The starting design is a 223-residue antibody Fv set against an Immunity protein 35 domain-containing protein from Bacteroidota. Its heavy chain (HC) reaches across helices and strands of the target, while its light chain (LC) lies mainly along the C-terminal end.

Target sequence: MNKEELKQKLVELNIKSEFYSLDGESLPDRIVMSQNYDKWDVFYFDERGNRDGEKIFSSESVACNYVYDLLMRQKEIEKKYN

Starting design: VH: QVQLQESGPGLVKPSETLSLTCTVSGFSISFSIKHWVRQAPGKGLEWLGVILPSGKAYYNTPFTSRLTISVDTSKNQFSLKLSSVTAADTAVYYCARATLIGNYHWGQGTLVTVSS VL: EIVLTQSPDFQSVTPKEKVTITCRASQSVDDDLHWYQQKPDQSPKLLIKHATELISGIPSRFSGSGSGTDFTLTINSLEAEDAATYYCQQDYPGPLTFGQGTKLEIK

Numbering is sequential along each chain and follows no antibody scheme. Binder residues carry an HC or LC prefix, and unprefixed residues belong to the target. At the start, CDR-H1 rests on E18 and F19, and CDR-H2 covers the helical residues Q74, I77 and E78. CDR-H3 extends from L70 and Q74 to the strand residues Y44 and D52, while CDR-L3 meets E76, K80 and Y81. All structures and outcomes here are computed, with nothing measured in a laboratory. Each mutant is built on and compared with the working design, meaning the best one so far.

HC N103T, when placed in the starting design, shifts predicted binding strongly for the better. This CDR-H3 position hydrogen-bonds to D52 with either side chain. The differences lie elsewhere: HC L100 gains packing against I31 and Y44, and the LC D91 backbone bonds to R73. The shorter, branched threonine may keep the bond while seating the loop better on the strands. The mutation is carried forward.

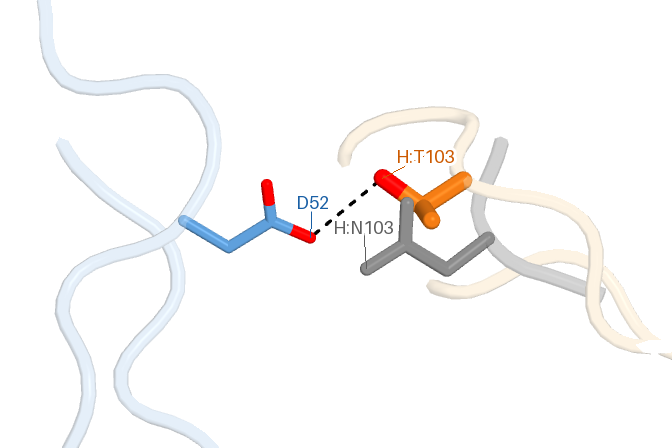
HC N103T beside target D52, with the old side chain in gray, the new one in orange and the target residue in blue. These views use one predicted model apiece and draw its polar contacts as dashes; some don't hold up in repeat predictions, and the text doesn't count them.

Put simply, LC P93N is predicted to make the binder stick less tightly. The CDR-L3 proline lies against E76 and K80, whereas asparagine only grazes K80, and the salt bridge from LC D32 to R73 disappears. Proline restricts its backbone, so replacing it may loosen a useful loop shape. The working design keeps proline.

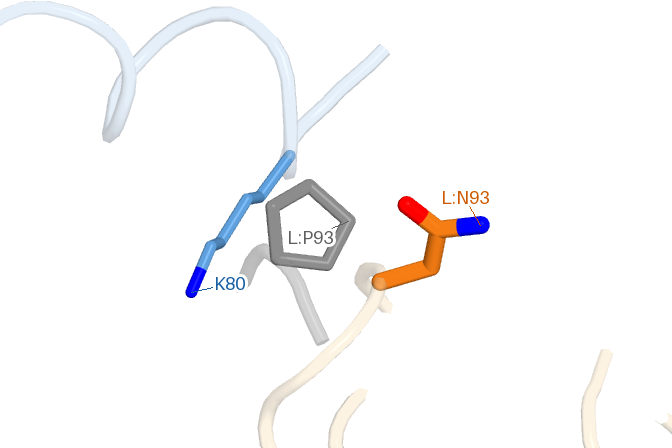
LC P93N near target K80, with the old binder laid onto the new pose.

Modeling suggests that, upon LC P93D, the binder loses affinity. Aspartate could in principle pair with K79 or K80, but it makes only marginal contact with them, and the proline's packing and the LC D32 salt bridge are again lost. Both replacements point to ring shape mattering more here than polarity or complementary charge. The mutation is dropped.

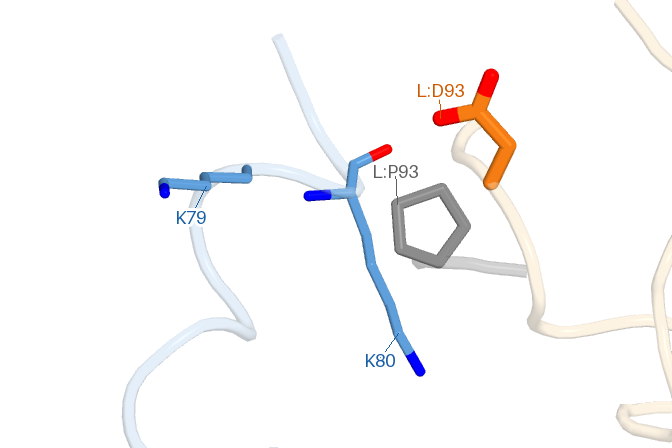
LC P93D near target K79 and K80, with the old binder laid onto the new pose.

For the HC I33V mutant, computed affinity declines. Isoleucine in this CDR-H1 position presses against I77, while valine, one carbon smaller, merely brushes Q74, I77 and Y81. The position probably needs a side chain shaped to reach I77 on the helix. Isoleucine stays.

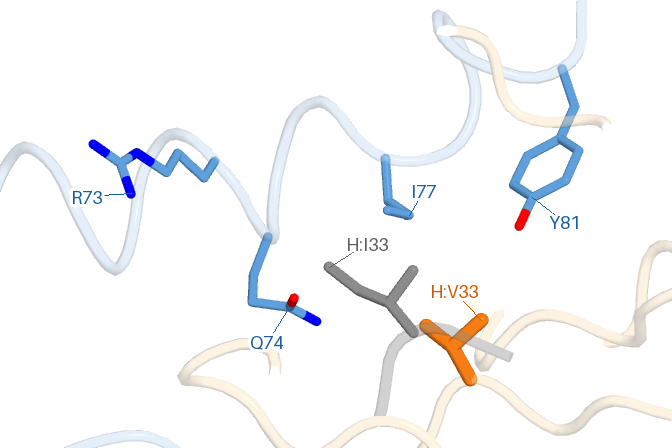
HC I33V with target R73, Q74, I77 and Y81.

HC S54Y, when placed in the working design, shifts predicted binding unfavorably. The CDR-H2 serine hydrogen-bonds to E78, but tyrosine lies against K16 and F19 instead, and HC Y58 also loses its packing on E78. The bulky ring may disturb how the loop sits on the helix, outweighing its new contacts. Serine is retained.

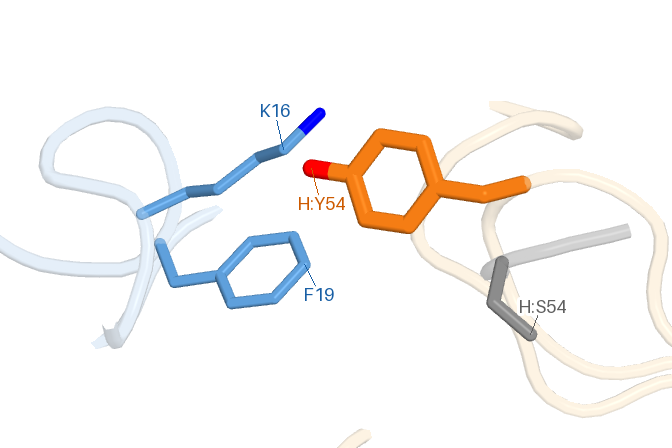
HC S54Y with target K16 and F19, the old binder laid onto the new pose.

Together, HC F31M and LC G94R are expected to make the binder stick less tightly. Methionine keeps the phenylalanine's contacts with E18 and F19 and adds K16. Arginine rests on Y81 and bonds to its backbone, where glycine only skimmed I77 and Y81. Meanwhile, HC L52 leaves I77 and HC S54 loses its bond to E78. These CDR-H2 losses may explain the decline, though neither mutation can be blamed alone. Neither is kept.

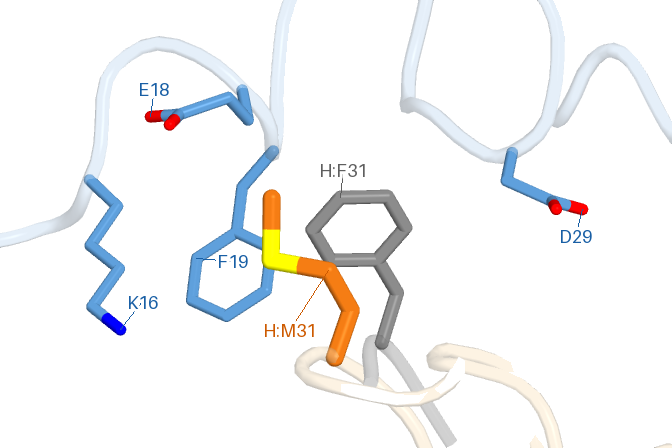
HC F31M with target K16, E18, F19 and D29.

Modeling suggests that, upon HC R97K, the binder loses a great deal of affinity. In the working design this CDR-H3 arginine is only in light contact with Y44 and E47, and lysine keeps just the touch on Y44. Such small changes do not explain so large a drop. Since the charge is preserved, arginine's reach or its broad hydrogen-bonding group may be what matters. Arginine stays.

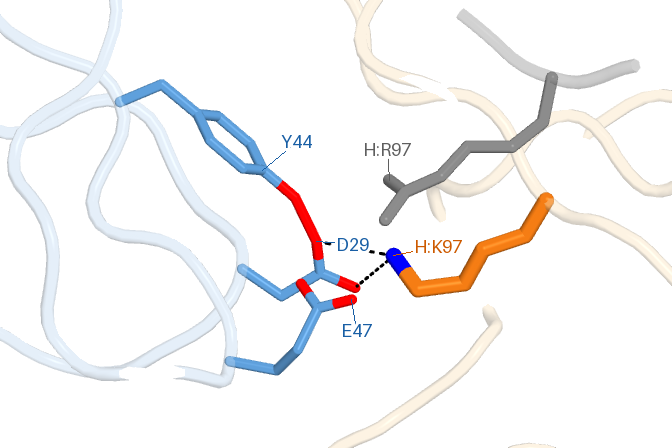
HC R97K with target D29, Y44 and E47.

For the mutant combining HC F31N and HC L52F, predicted affinity improves. HC N31 still lies against F19, but also bonds to the backbones of E18 and D29 and, through its own backbone, to Q74. HC F52 keeps the leucine's contacts with I77 and E78 and exchanges Q74 for Y81. An amide plausibly suits exposed backbone, and an aromatic ring the surface formed by I77 and Y81, but their contributions cannot be separated. Both mutations enter the working design.

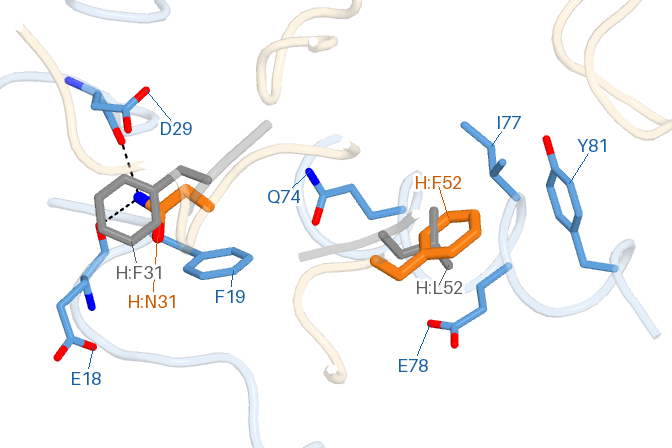
HC F31N and HC L52F with target E18, F19, D29, Q74, I77, E78 and Y81.

HC P53Y and HC T103N, when placed in the working design, shift modeled binding unfavorably. Tyrosine keeps the CDR-H2 proline's contact with F19 but trades Q74 for K16. The restored asparagine still bonds to D52, yet HC L100 loses the I31 packing that arrived with threonine. The reversion could account for the decline, so the tyrosine's own effect is uncertain. The pair is set aside.

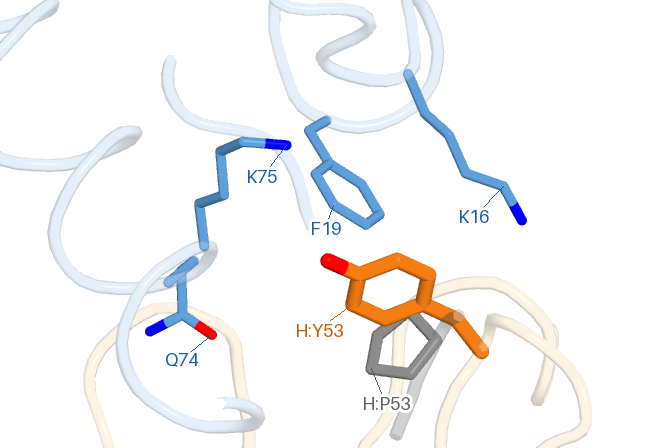
HC P53Y with target K16, F19, Q74 and K75.

Put simply, HC F52R is predicted to make the binder stick far less tightly. Arginine remains against I77 and E78 and adds a hydrogen bond to Q74, but it gives up Y81, and HC Y58 loses its bond to E78. Despite the nearby glutamate, this site appears to favor a nonpolar ring over a charged group that is costly to remove from water. Phenylalanine is retained.

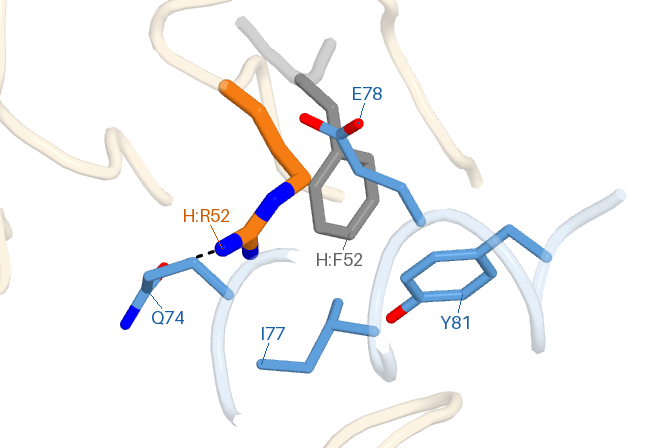
HC F52R with target Q74, I77, E78 and Y81.

Modeling suggests that, upon HC A98L, the binder gains affinity. The CDR-H3 alanine has no consistent target contact, and leucine only just reaches Q74 and I77. Elsewhere, HC Q3 settles against E47 and R48, and HC N31 gains a bond to K16 while losing those to D29 and Q74. With so little direct contact, leucine may act by filling space and adjusting how the heavy chain sits. The mutation is carried forward.

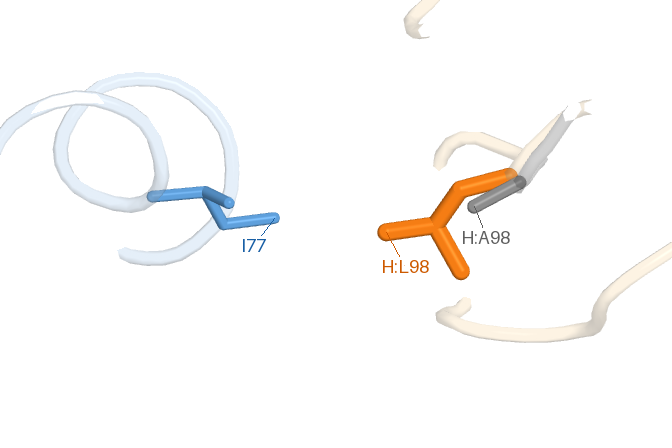
HC A98L beside target I77.

For the HC L100F mutant, computed affinity declines sharply. The CDR-H3 leucine nestles among F19, R30, I31, Y44 and Q74, where helices and strands meet. Phenylalanine keeps F19, I31 and Q74 but loses R30 and Y44. Both side chains are hydrophobic, so the likely problem is the fit of a larger, flat ring in a site suited to a branched chain. Leucine stays.

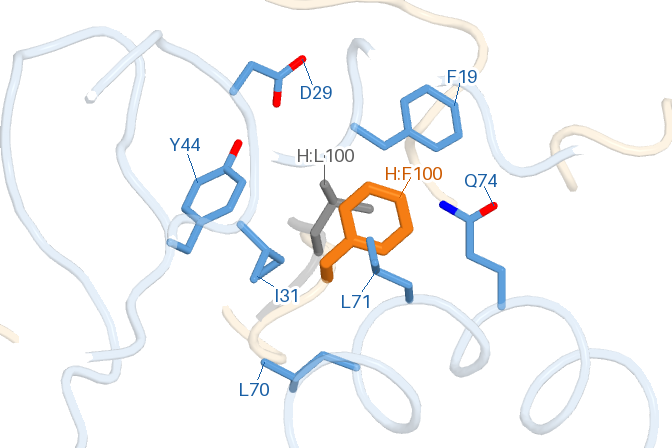
HC L100F among target residues including F19, I31, Y44 and Q74.

HC S28Y, when placed in the working design, leaves predicted binding about where it was. Serine and tyrosine alike only graze D29, and the loss of the bond from HC N31 to E18 has no evident net cost. This CDR-H1 position seems to lie at the rim, where a large ring finds room but little to hold. The working design is unchanged.

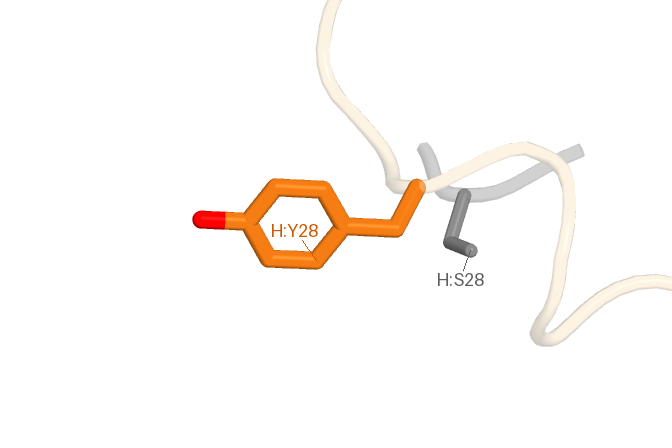
HC S28Y, with no target residue close enough to be drawn.

Together, HC S54D and HC A57T are expected to leave the binder sticking much as before. Aspartate replaces the serine's hydrogen bond to E78 with a nearby like charge, while HC position 57 has no consistent target contact with either residue. HC K56 now rests against E78 and may offset the repulsion. The serine's bond thus appears dispensable in this setting, which fits bulk being the trouble with tyrosine. Neither mutation is adopted.

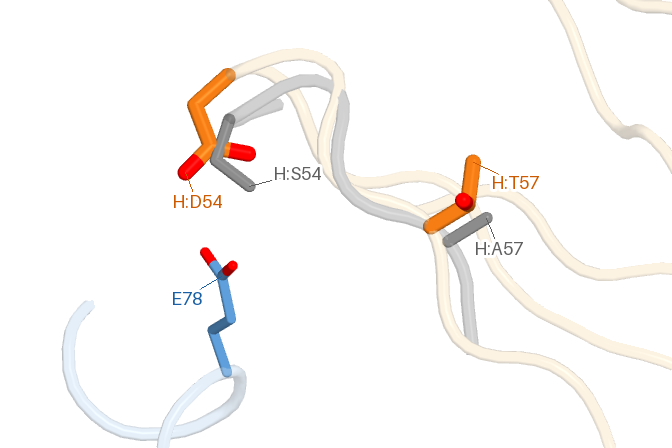
HC S54D and HC A57T with target E78.

Modeling suggests that, upon HC I33L and LC L96I, the binder suffers a large loss of affinity. HC L33 lies against Q74 instead of I77, and HC N31 loses its bonds to K16 and E18. LC position 96, in CDR-L3, brushes Y81 both before and after. The departure from I77 echoes HC I33V, although the light-chain mutation may also contribute. Both are dropped.

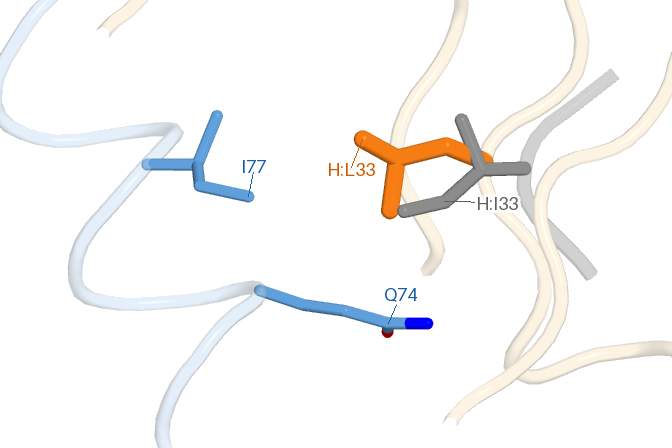
HC I33L with target Q74 and I77.

For the HC T99V mutant, predicted affinity declines steeply. Both side chains sit against Y44, and only the packing of HC Q3 on R48 is lost, so the contacts do not account for the size of the effect. Valine is close to threonine in shape but has a methyl in place of the hydroxyl, which may be needed to support the CDR-H3 conformation. Threonine is retained.

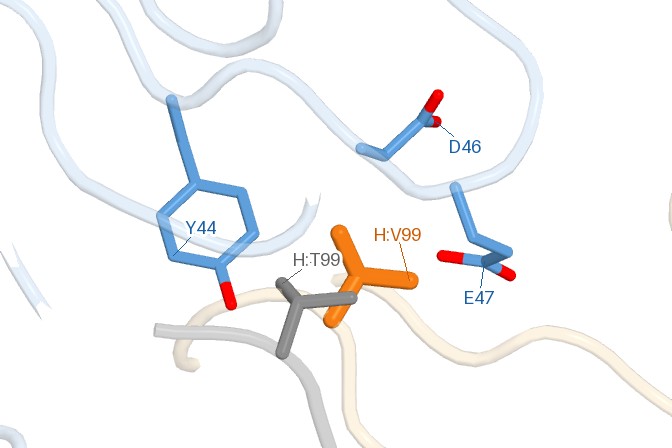
HC T99V with target Y44, D46 and E47.

The best design of the series carries HC F31N, HC L52F, HC A98L and HC N103T, with the light chain unchanged. Its predicted binding is far better than that of the starting design, and its interface is modeled with confidence.

Final design: VH: QVQLQESGPGLVKPSETLSLTCTVSGFSISNSIKHWVRQAPGKGLEWLGVIFPSGKAYYNTPFTSRLTISVDTSKNQFSLKLSSVTAADTAVYYCARLTLIGTYHWGQGTLVTVSS VL: EIVLTQSPDFQSVTPKEKVTITCRASQSVDDDLHWYQQKPDQSPKLLIKHATELISGIPSRFSGSGSGTDFTLTINSLEAEDAATYYCQQDYPGPLTFGQGTKLEIK

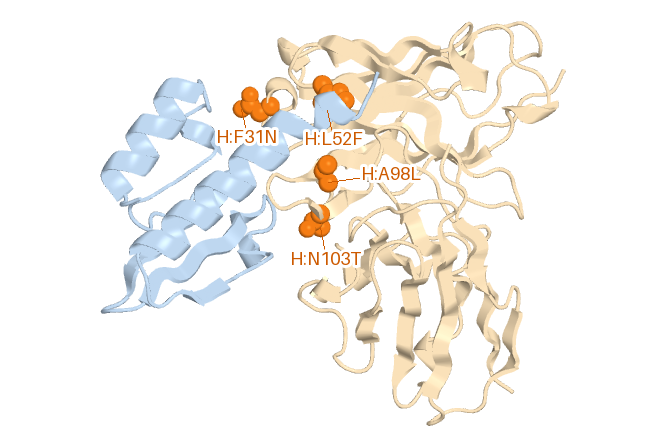
The whole final complex, with the target in pale blue, the binder in pale orange and the side chains that differ from the start as orange spheres.

Against this target, the predictions favor a closely fitted CDR-H3 over the strands. HC L100 supplies a branched hydrophobic side chain among F19, I31 and Y44, flanked by HC T99 and HC I101 on Y44. Threonine is preferred to asparagine at HC 103 for the bond to D52, which also pairs with LC K49. Arginine is preferred at HC 97, where in the final design it forms salt bridges with D29 and E47 and bonds to Y44, and leucine does better than alanine at HC 98.

Around I77 and Y81, the models favor nonpolar cover, with isoleucine at HC 33 and phenylalanine at HC 52, while HC W47, HC V50, HC Y58 and LC P95 surround Y81. They also favor proline at LC 93 and a small side chain at HC 54. A hydrogen-bonding asparagine at HC 31 appears to suit the patch around K16 and E18, though its benefit is seen only together with HC L52F.

The predictions argue against arginine at HC 52, aromatic rings at HC 54 or HC 100, and polar replacements for LC P93. An opposite charge nearby is not sufficient reason to introduce a charged residue. Seemingly conservative swaps also deserve caution, since HC I33V, HC R97K and HC T99V each lower predicted affinity, the last two by a wide margin.